# Mutating a minibinder against a polymerase nucleotidyl transferase domain

The target was a polymerase nucleotidyl transferase domain-containing protein from Bacteria candidate phyla.

Target sequence: MVRNCTEDREMDNTKNIDKSVLAKAKKYRKLLEENGVKISAFYLFGSQAQGTAKPGSDIDIGVVSSDFTKDRITEAVKLDLLGDKIDSAIEPHPFSPEEFKDKYYLLAQEVSKTGIKV

Starting minibinder: QLPLRRLITAADRARLLQEFGREMARLIEEYRARIARRPRLRPLGERIARRYERRFATLARFLKRLARAGRLTIGEFLHEADRFRREFLRVARQ

Here is the predicted structure of the unmutated complex.
């Protein structure tokens, strides 16, 4: 059921996305792959994806990989420091595939519902 | 890195985050080894370990935001890392 959408104001998040941010996200994905991260899904989410970003806003990235079922601390540090090579605003959020499908994991649900696949 | 009141640089943060991450990874692995010897406790212990892995990531993101804003000193980073470590050790001994 579509509530209160008879005027059909489509949410156009892609028009509000800074193209340089999207380019950085794509470079980050490539850098992760070059460093051995096996990515099954990759999302730009948060304020950048919603069109509400301000100067200095984080670049929130959801990274789904089967590699994220082991030492989460070491992988989180790796993802953060690799992101710094591109833009220190990059904030990676790792998920295992199982976590990303878990309907009770609120952050995963936000990423899947509001994120933009990169 | 001696000057605790100095604002953290990107190089400082990288070094300190690696040290903090290595220590926490070691402590959580040691915890997992202890609960592995008690199979009845393993499901609960694993939930606790995963909770602190997620909380580590949350703290690291918060500290990075402060560092990028020019609002984090070396001492403040170390204080927060030490508080996190002590909280985990307290919980892990229960």
């Amino acid at each position: 059921m579509v509530r209160n959408c008879t005027e059909d104001r489509e949410m156009d998040n892609t028009k509000n996305i800074d193209k340089s941010v999207l380019a950085k996200a794509k470079k980050y994905r490539k850098l992760l792959e070059e460093n051995g991260v096996k990515i099954s899904a990759f999302y730009l989410f948060g304020s950048q994806a919603q069109g509400t970003a301000k100067p200095g806003s984080d670049i929130d990235i959801g990274v789904v990989s089967s590699d994220f079922t082991k030492d989460r601390i070491t992988e989180a540090v790796k993802l953060d420091l690799l992101g710094d090579k591109i833009d220190s605003a990059i904030e990676p959020h790792p998920f295992s595939p199982e976590e990303f499908k878990d309907k009770y994991y609120l952050l995963a649900q936000e990423v899947s519902k509001t994120g933009i696949k990169v | 890195q001696l000057p605790l009141r100095r604002l953290i640089t990107a190089a400082d943060r990288a070094r300190l985050l690696q040290e903090f991450g290595r220590e926490m990874a070691r402590l959580i692995e040691e915890y997992r080894a202890r609960i592995a010897r008690r199979p009845r406790l393993r499901p609960l212990g694993e939930r606790i370990a995963r909770r602190y892995e997620r909380r580590f990531a949350t703290l690291a993101r918060f500290l990075k935001r402060l560092a990028r804003a020019g609002r984090l000193t070396i001492g403040e980073f170390l204080h927060e890392a030490d508080r996190f470590r002590r909280e985990f050790l307290r919980v892990a001994r229960q």

All structures and binding outcomes here came from prediction, and none was measured.

## 1. Arg50→Gly/Lys64→Asn

This pair of mutations in binder helix 2 was predicted to impair binding severely relative to the starting design, the first baseline. Arg50 had sat near a like charge, target Arg72. Lys64 had formed salt bridges with target Asp80 and Asp84 and hydrogen bonds to the backbone of Ser88 and Ile90. The variant could not be placed reliably. Asparagine, short and neutral, probably could not sustain that network, though glycine may also have weakened the helix.

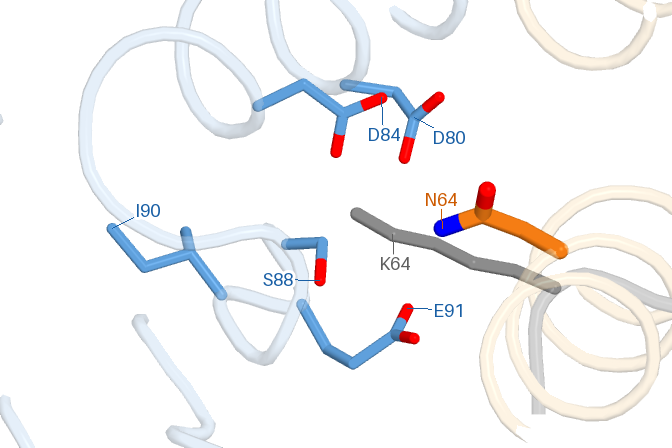
Lys64→Asn overlaid on the baseline pose, with the old side chain gray, the new one orange, and target Asp80, Asp84, Ser88, Ile90 and Glu91 blue. The close-ups each come from a single predicted structure, whose polar contacts are dashed; a bond that most other predictions lack is treated as absent in the text.

## 2. Gln18→Leu/Leu59→Met

Computed binding went down sharply. Gln18, in helix 1, had only grazed target Val77 and Leu81, while Leu59, in helix 2, had no lasting contact. The old contacts did not explain why such mild changes left the pose uncertain.

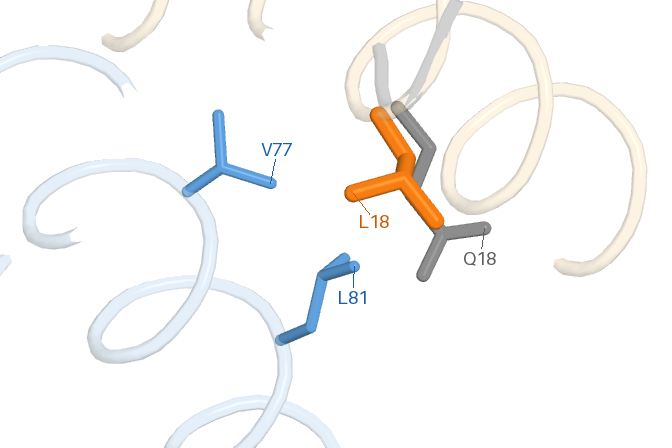
Gln18→Leu overlaid on the baseline pose, with target Val77 and Leu81.

## 3. Ala25→Val/Arg61→Ile

This variant ranked level with the baseline and was not adopted. In helix 1, Val25 rested against target Ile73 as alanine had. In helix 2, Ile61 kept arginine's packing against target Glu91 and added His93, suggesting that a nonpolar side chain could serve here. The pose shifted, however: binder Lys64 lost its salt bridge to target Asp80, and binder Lys64 and Arg68 lost their hydrogen bonds to target Ser88. Gains and losses may have cancelled.

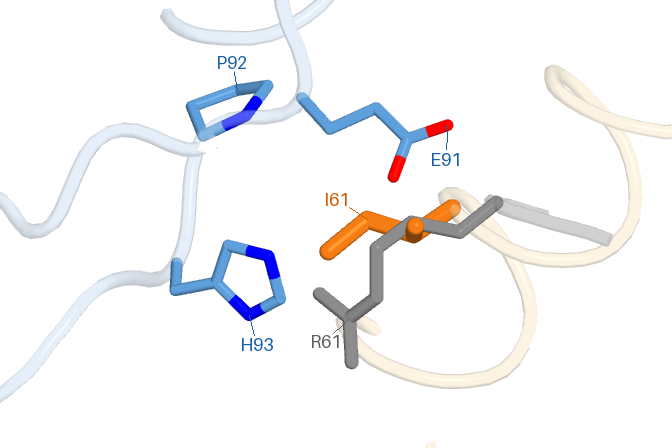
Arg61→Ile with target Glu91, Pro92 and His93.

## 4. Glu53→Gly/Phe56→Lys

By the model, this design was much less likely to bind. On helix 2, Glu53 had lain against target Arg72 and Ile73, and Phe56 against Ile73 and Val77. No dependable pose emerged. Removing one side chain and putting a charge in place of an aromatic ring plausibly spoiled the cover over this hydrophobic patch.

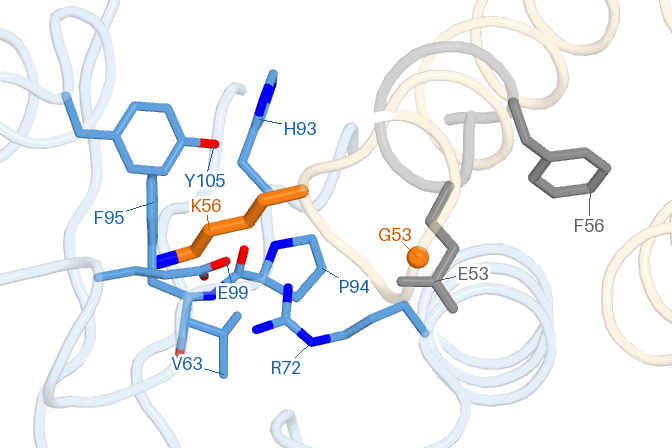
Glu53→Gly/Phe56→Lys overlaid on the baseline pose, with target residues including Arg72, His93, Pro94 and Tyr105.

## 5. Arg54→His/Arg65→Leu

These helix 2 mutations were computed to be strongly unfavorable. Arg54 had made no consistent contact, but Arg65 had formed a salt bridge with Asp58 in a target loop. Leucine cannot pair with a carboxylate, a possible reason why the model found no convincing complex, although His54 could have contributed.

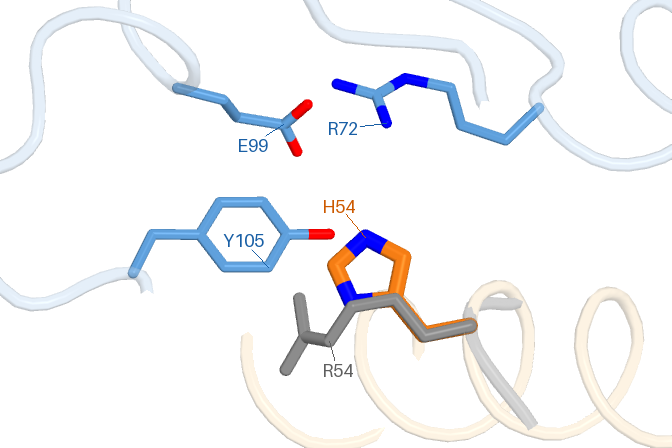
Arg54→His overlaid on the baseline pose, with target Arg72, Glu99 and Tyr105.

## 6. Arg50→His/Arg65→Lys

The variant ranked lower than the baseline. Histidine should have eased any repulsion from target Arg72, and lysine preserved the charge that had paired with target Asp58, yet the placement became unreliable. Arginine's longer reach and broader hydrogen bonding may have mattered at position 65, or histidine may have suited position 50 poorly.

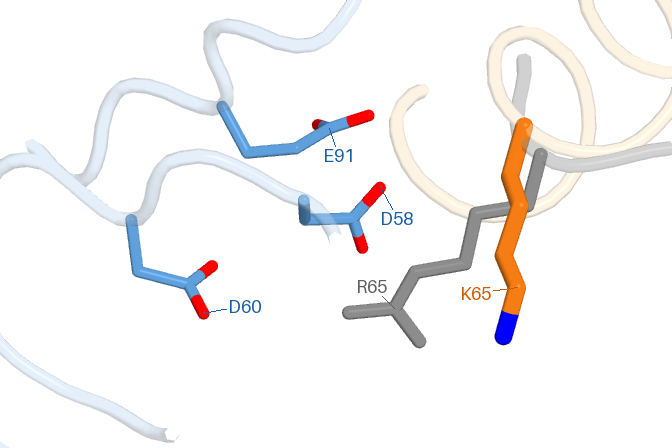
Arg65→Lys overlaid on the baseline pose, with target Asp58, Asp60 and Glu91.

## 7. Arg61→His/Lys64→Ser

Computed binding fell steeply. Arg61 had leaned on target Glu91, and Lys64 had linked target Asp80 and Asp84 with the backbone at Ser88 and Ile90. As in trial 1, a short, neutral residue at position 64 came with an unresolved pose. Since position 61 had accepted isoleucine, losing the lysine seemed the likelier cause.

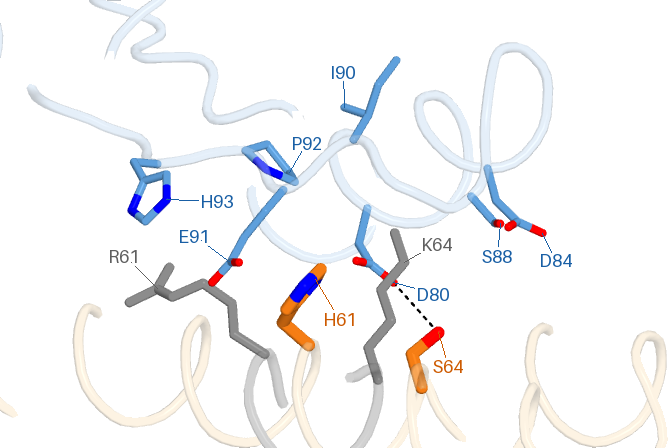
Arg61→His/Lys64→Ser with target residues including Asp80, Asp84, Ser88, Glu91 and His93.

## 8. Ala25→Gly/Arg50→Pro

The model predicted that this pair would impair binding. Glycine removed the methyl group that had touched target Ile73, and proline replaced the arginine near target Arg72. Both residues tend to destabilize helices, so the doubtful pose may have reflected a weaker scaffold as well as lost packing.

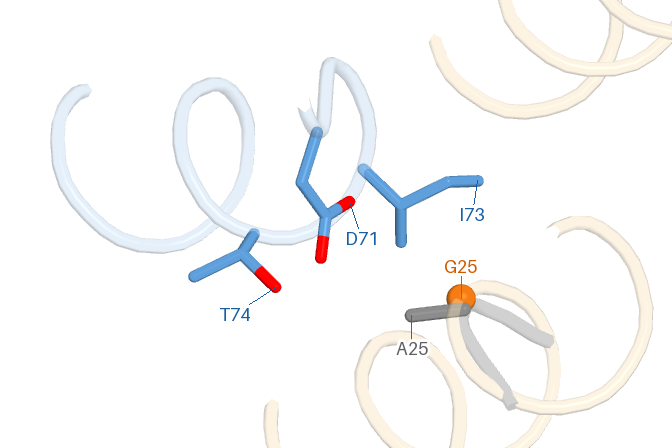
Ala25→Gly overlaid on the baseline pose, with target Asp71, Ile73 and Thr74.

## 9. Ala10→Pro/Glu29→Arg

Computed binding went up, and this variant became the baseline. Neither helix 1 position had held a regular target contact, and Pro10 still made none. Arg29 now brushed target Asp71. Reversing a negative charge near that aspartate may have helped, though the contact was light and proline's share was unknown.

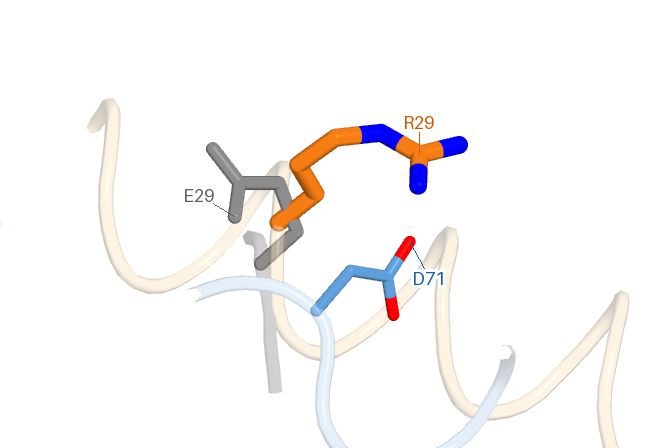
Glu29→Arg with target Asp71.

## 10. Leu17→Asn/Arg65→Leu

This combination ranked far below the new baseline. Leu17, in helix 1, had nestled against target Val77 and Asp80, and Arg65 had paired with target Asp58. The complex could no longer be modelled with confidence. Polar asparagine was probably a poor partner for valine, but Leu65 had also appeared in the steep drop of trial 5, so the blame could not be divided.

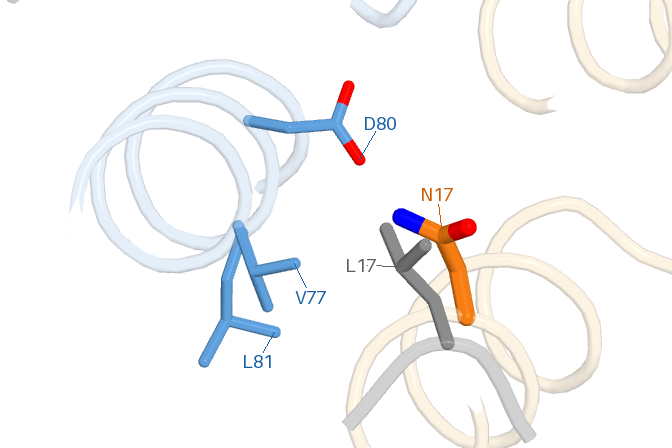
Leu17→Asn with target Val77, Asp80 and Leu81.

## 11. Leu41→Arg/Ala60→Lys

These helix 2 mutations were predicted to improve binding and joined Pro10 and Arg29 in the baseline. Position 41 had no persistent target contact before or after. Ala60 had none either, but Lys60 reached target Asp80, packing against it and forming a salt bridge. Another long, positive side chain at this acidic patch was the most evident explanation.

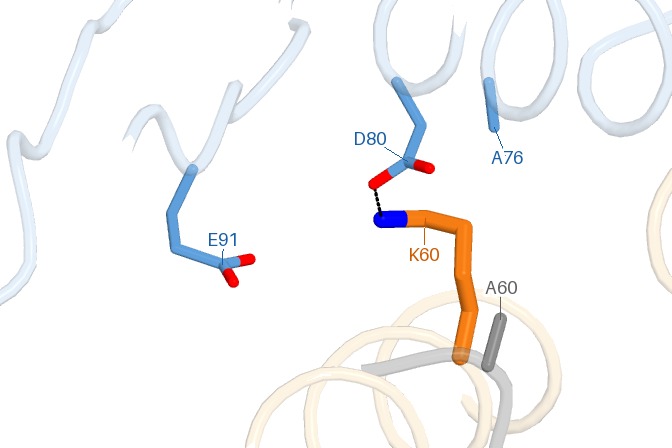
Ala60→Lys with target Ala76, Asp80 and Glu91.

## 12. Gln1→Gly/Phe84→Leu

The resulting design was less likely to bind, by the model. Neither the binder's N-terminal residue nor position 84, in helix 3, engaged the target in either version. Even so, the pose moved, parting binder Ile28 from target Ile73 and binder Glu53 from target Arg72. The smaller leucine might have altered packing among the binder's helices, but no direct contact accounted for the result.

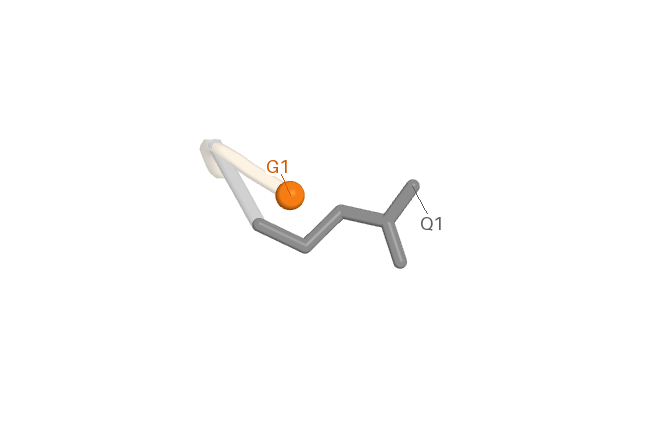
Gln1→Gly, with no target residue near enough to show.

## 13. Met24→Tyr/Arg68→Leu

This pair was computed to be unfavorable. Met24, in helix 1, had only skimmed target Ile73. Arg68, in helix 2, had formed a salt bridge with target Asp58, hydrogen-bonded to Ser88 and rested on Ser88 and Ala89. The binder adopted another pose, in which neither replacement kept a contact. Losing arginine's polar grip on these loops was a plausible cause, as was tyrosine's added bulk.

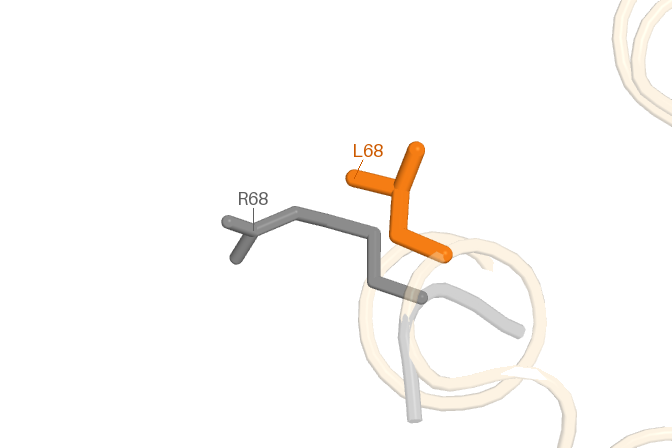
Arg68→Leu with the old binder overlaid on the new pose and no target residue near enough to show.

## 14. Gln18→Met/Arg61→Ser

Computed binding dropped substantially. In this baseline, Gln18 had packed against target Leu81, and Arg61 against target Glu91 and His93. Met18 made only glancing contact with target Val77 and Leu81, while Ser61 exchanged packing for a hydrogen bond to Glu91. Binder Lys64 gained a salt bridge to target Glu91, but binder Ile28 and Glu53 came away from target Ile73 and Arg72. The new polar contacts apparently did not compensate for the lost packing.

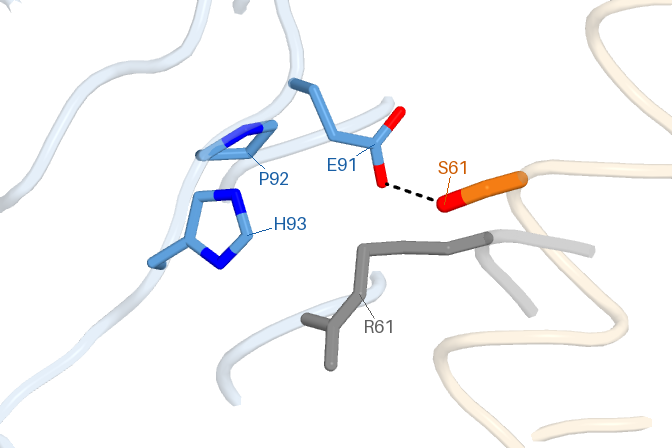
Arg61→Ser with target Glu91, Pro92 and His93.

## 15. Arg13→Leu/Met24→Pro

These helix 1 mutations ranked lower than the baseline. Arg13 had formed salt bridges with target Asp80 and Asp84, and Met24 had lightly touched target Ile73. The binder settled in a different pose, with neither new residue holding the target. Removing the charge could have released it from the acidic patch, and a mid-helix proline could have distorted it.

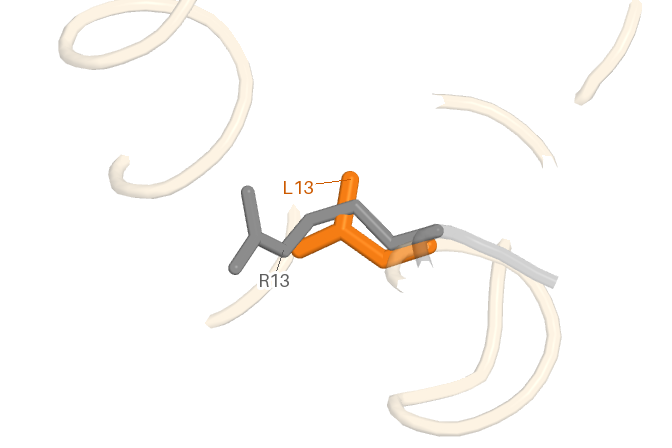
Arg13→Leu with the old binder overlaid on the new pose and no target residue near enough to show.

## 16. Arg50→Glu/Ala57→Ile

This helix 2 pair was predicted to improve binding greatly and became the baseline. Ala57 had lacked a stable contact, whereas Ile57 packed against target Ala76 and Pro94, probably filling unused nonpolar space. Position 50 made no regular contact in either design, though glutamate might have helped through longer-range electrostatics. Binder Arg54 gained a salt bridge with target Glu99 while approaching the like charge of target Arg72. Binder Ile28 lost its packing against target Ile73, and binder Arg68 its hydrogen bond to target Ser88.

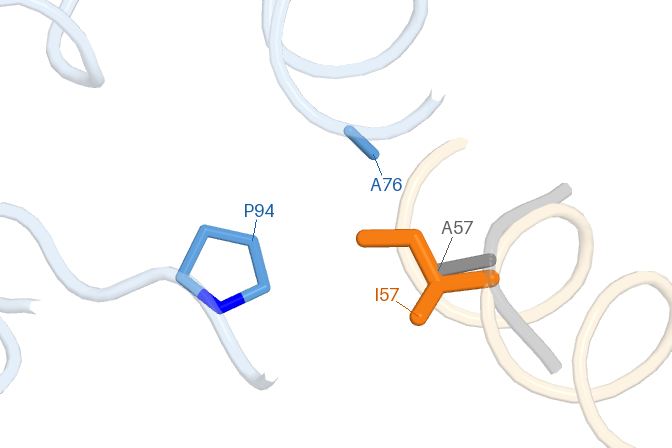
Ala57→Ile with target Ala76 and Pro94.

## What the predictions favored

The best design came from trial 16 and carried Ala10→Pro/Glu29→Arg/Leu41→Arg/Arg50→Glu/Ala57→Ile/Ala60→Lys. It ranked far above the start, with a confidently predicted interface.

Final sequence: QLPLRRLITPADRARLLQEFGREMARLIREYRARIARRPRRRPLGERIAERYERRFITLKRFLKRLARAGRLTIGEFLHEADRFRREFLRVARQ

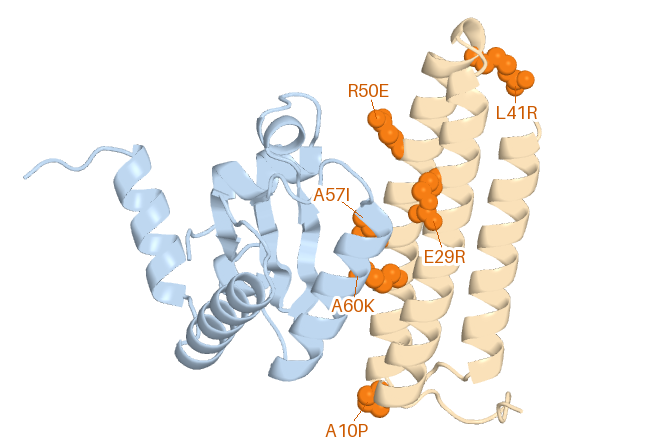
The final complex, with the target pale blue, the binder pale orange and side chains that differ from the start as orange spheres.

Mutations were always tested in pairs, so preferences at single positions remained inferences. The predictions favored long, positive side chains facing the target's acidic residues: binder Arg13, Lys60 and Lys64 at target Asp80, with Arg13 and Lys64 also reaching Asp84 and Lys60 reaching Glu91. Binder Arg65 and Arg68 paired with target Asp58, Arg29 with Asp71, and Arg54 with Glu99.

They also favored nonpolar packing, with binder Leu17, Ala25 and Phe56 covering target Ile73 and Val77, and Ile57 meeting target Ala76 and Pro94. Binder Gln18 and Glu53 added packing against target Leu81 and Arg72, respectively. Binder position 61 appeared to need enough side chain to lie against target Glu91 and His93, which arginine or isoleucine supplied.

The predictions argued against shortening or neutralizing binder residues 13, 64, 65 and 68, and against making positions 17 or 56 polar. Glycine or proline well inside a helix also accompanied lower rankings, although Pro10, early in helix 1, was tolerated.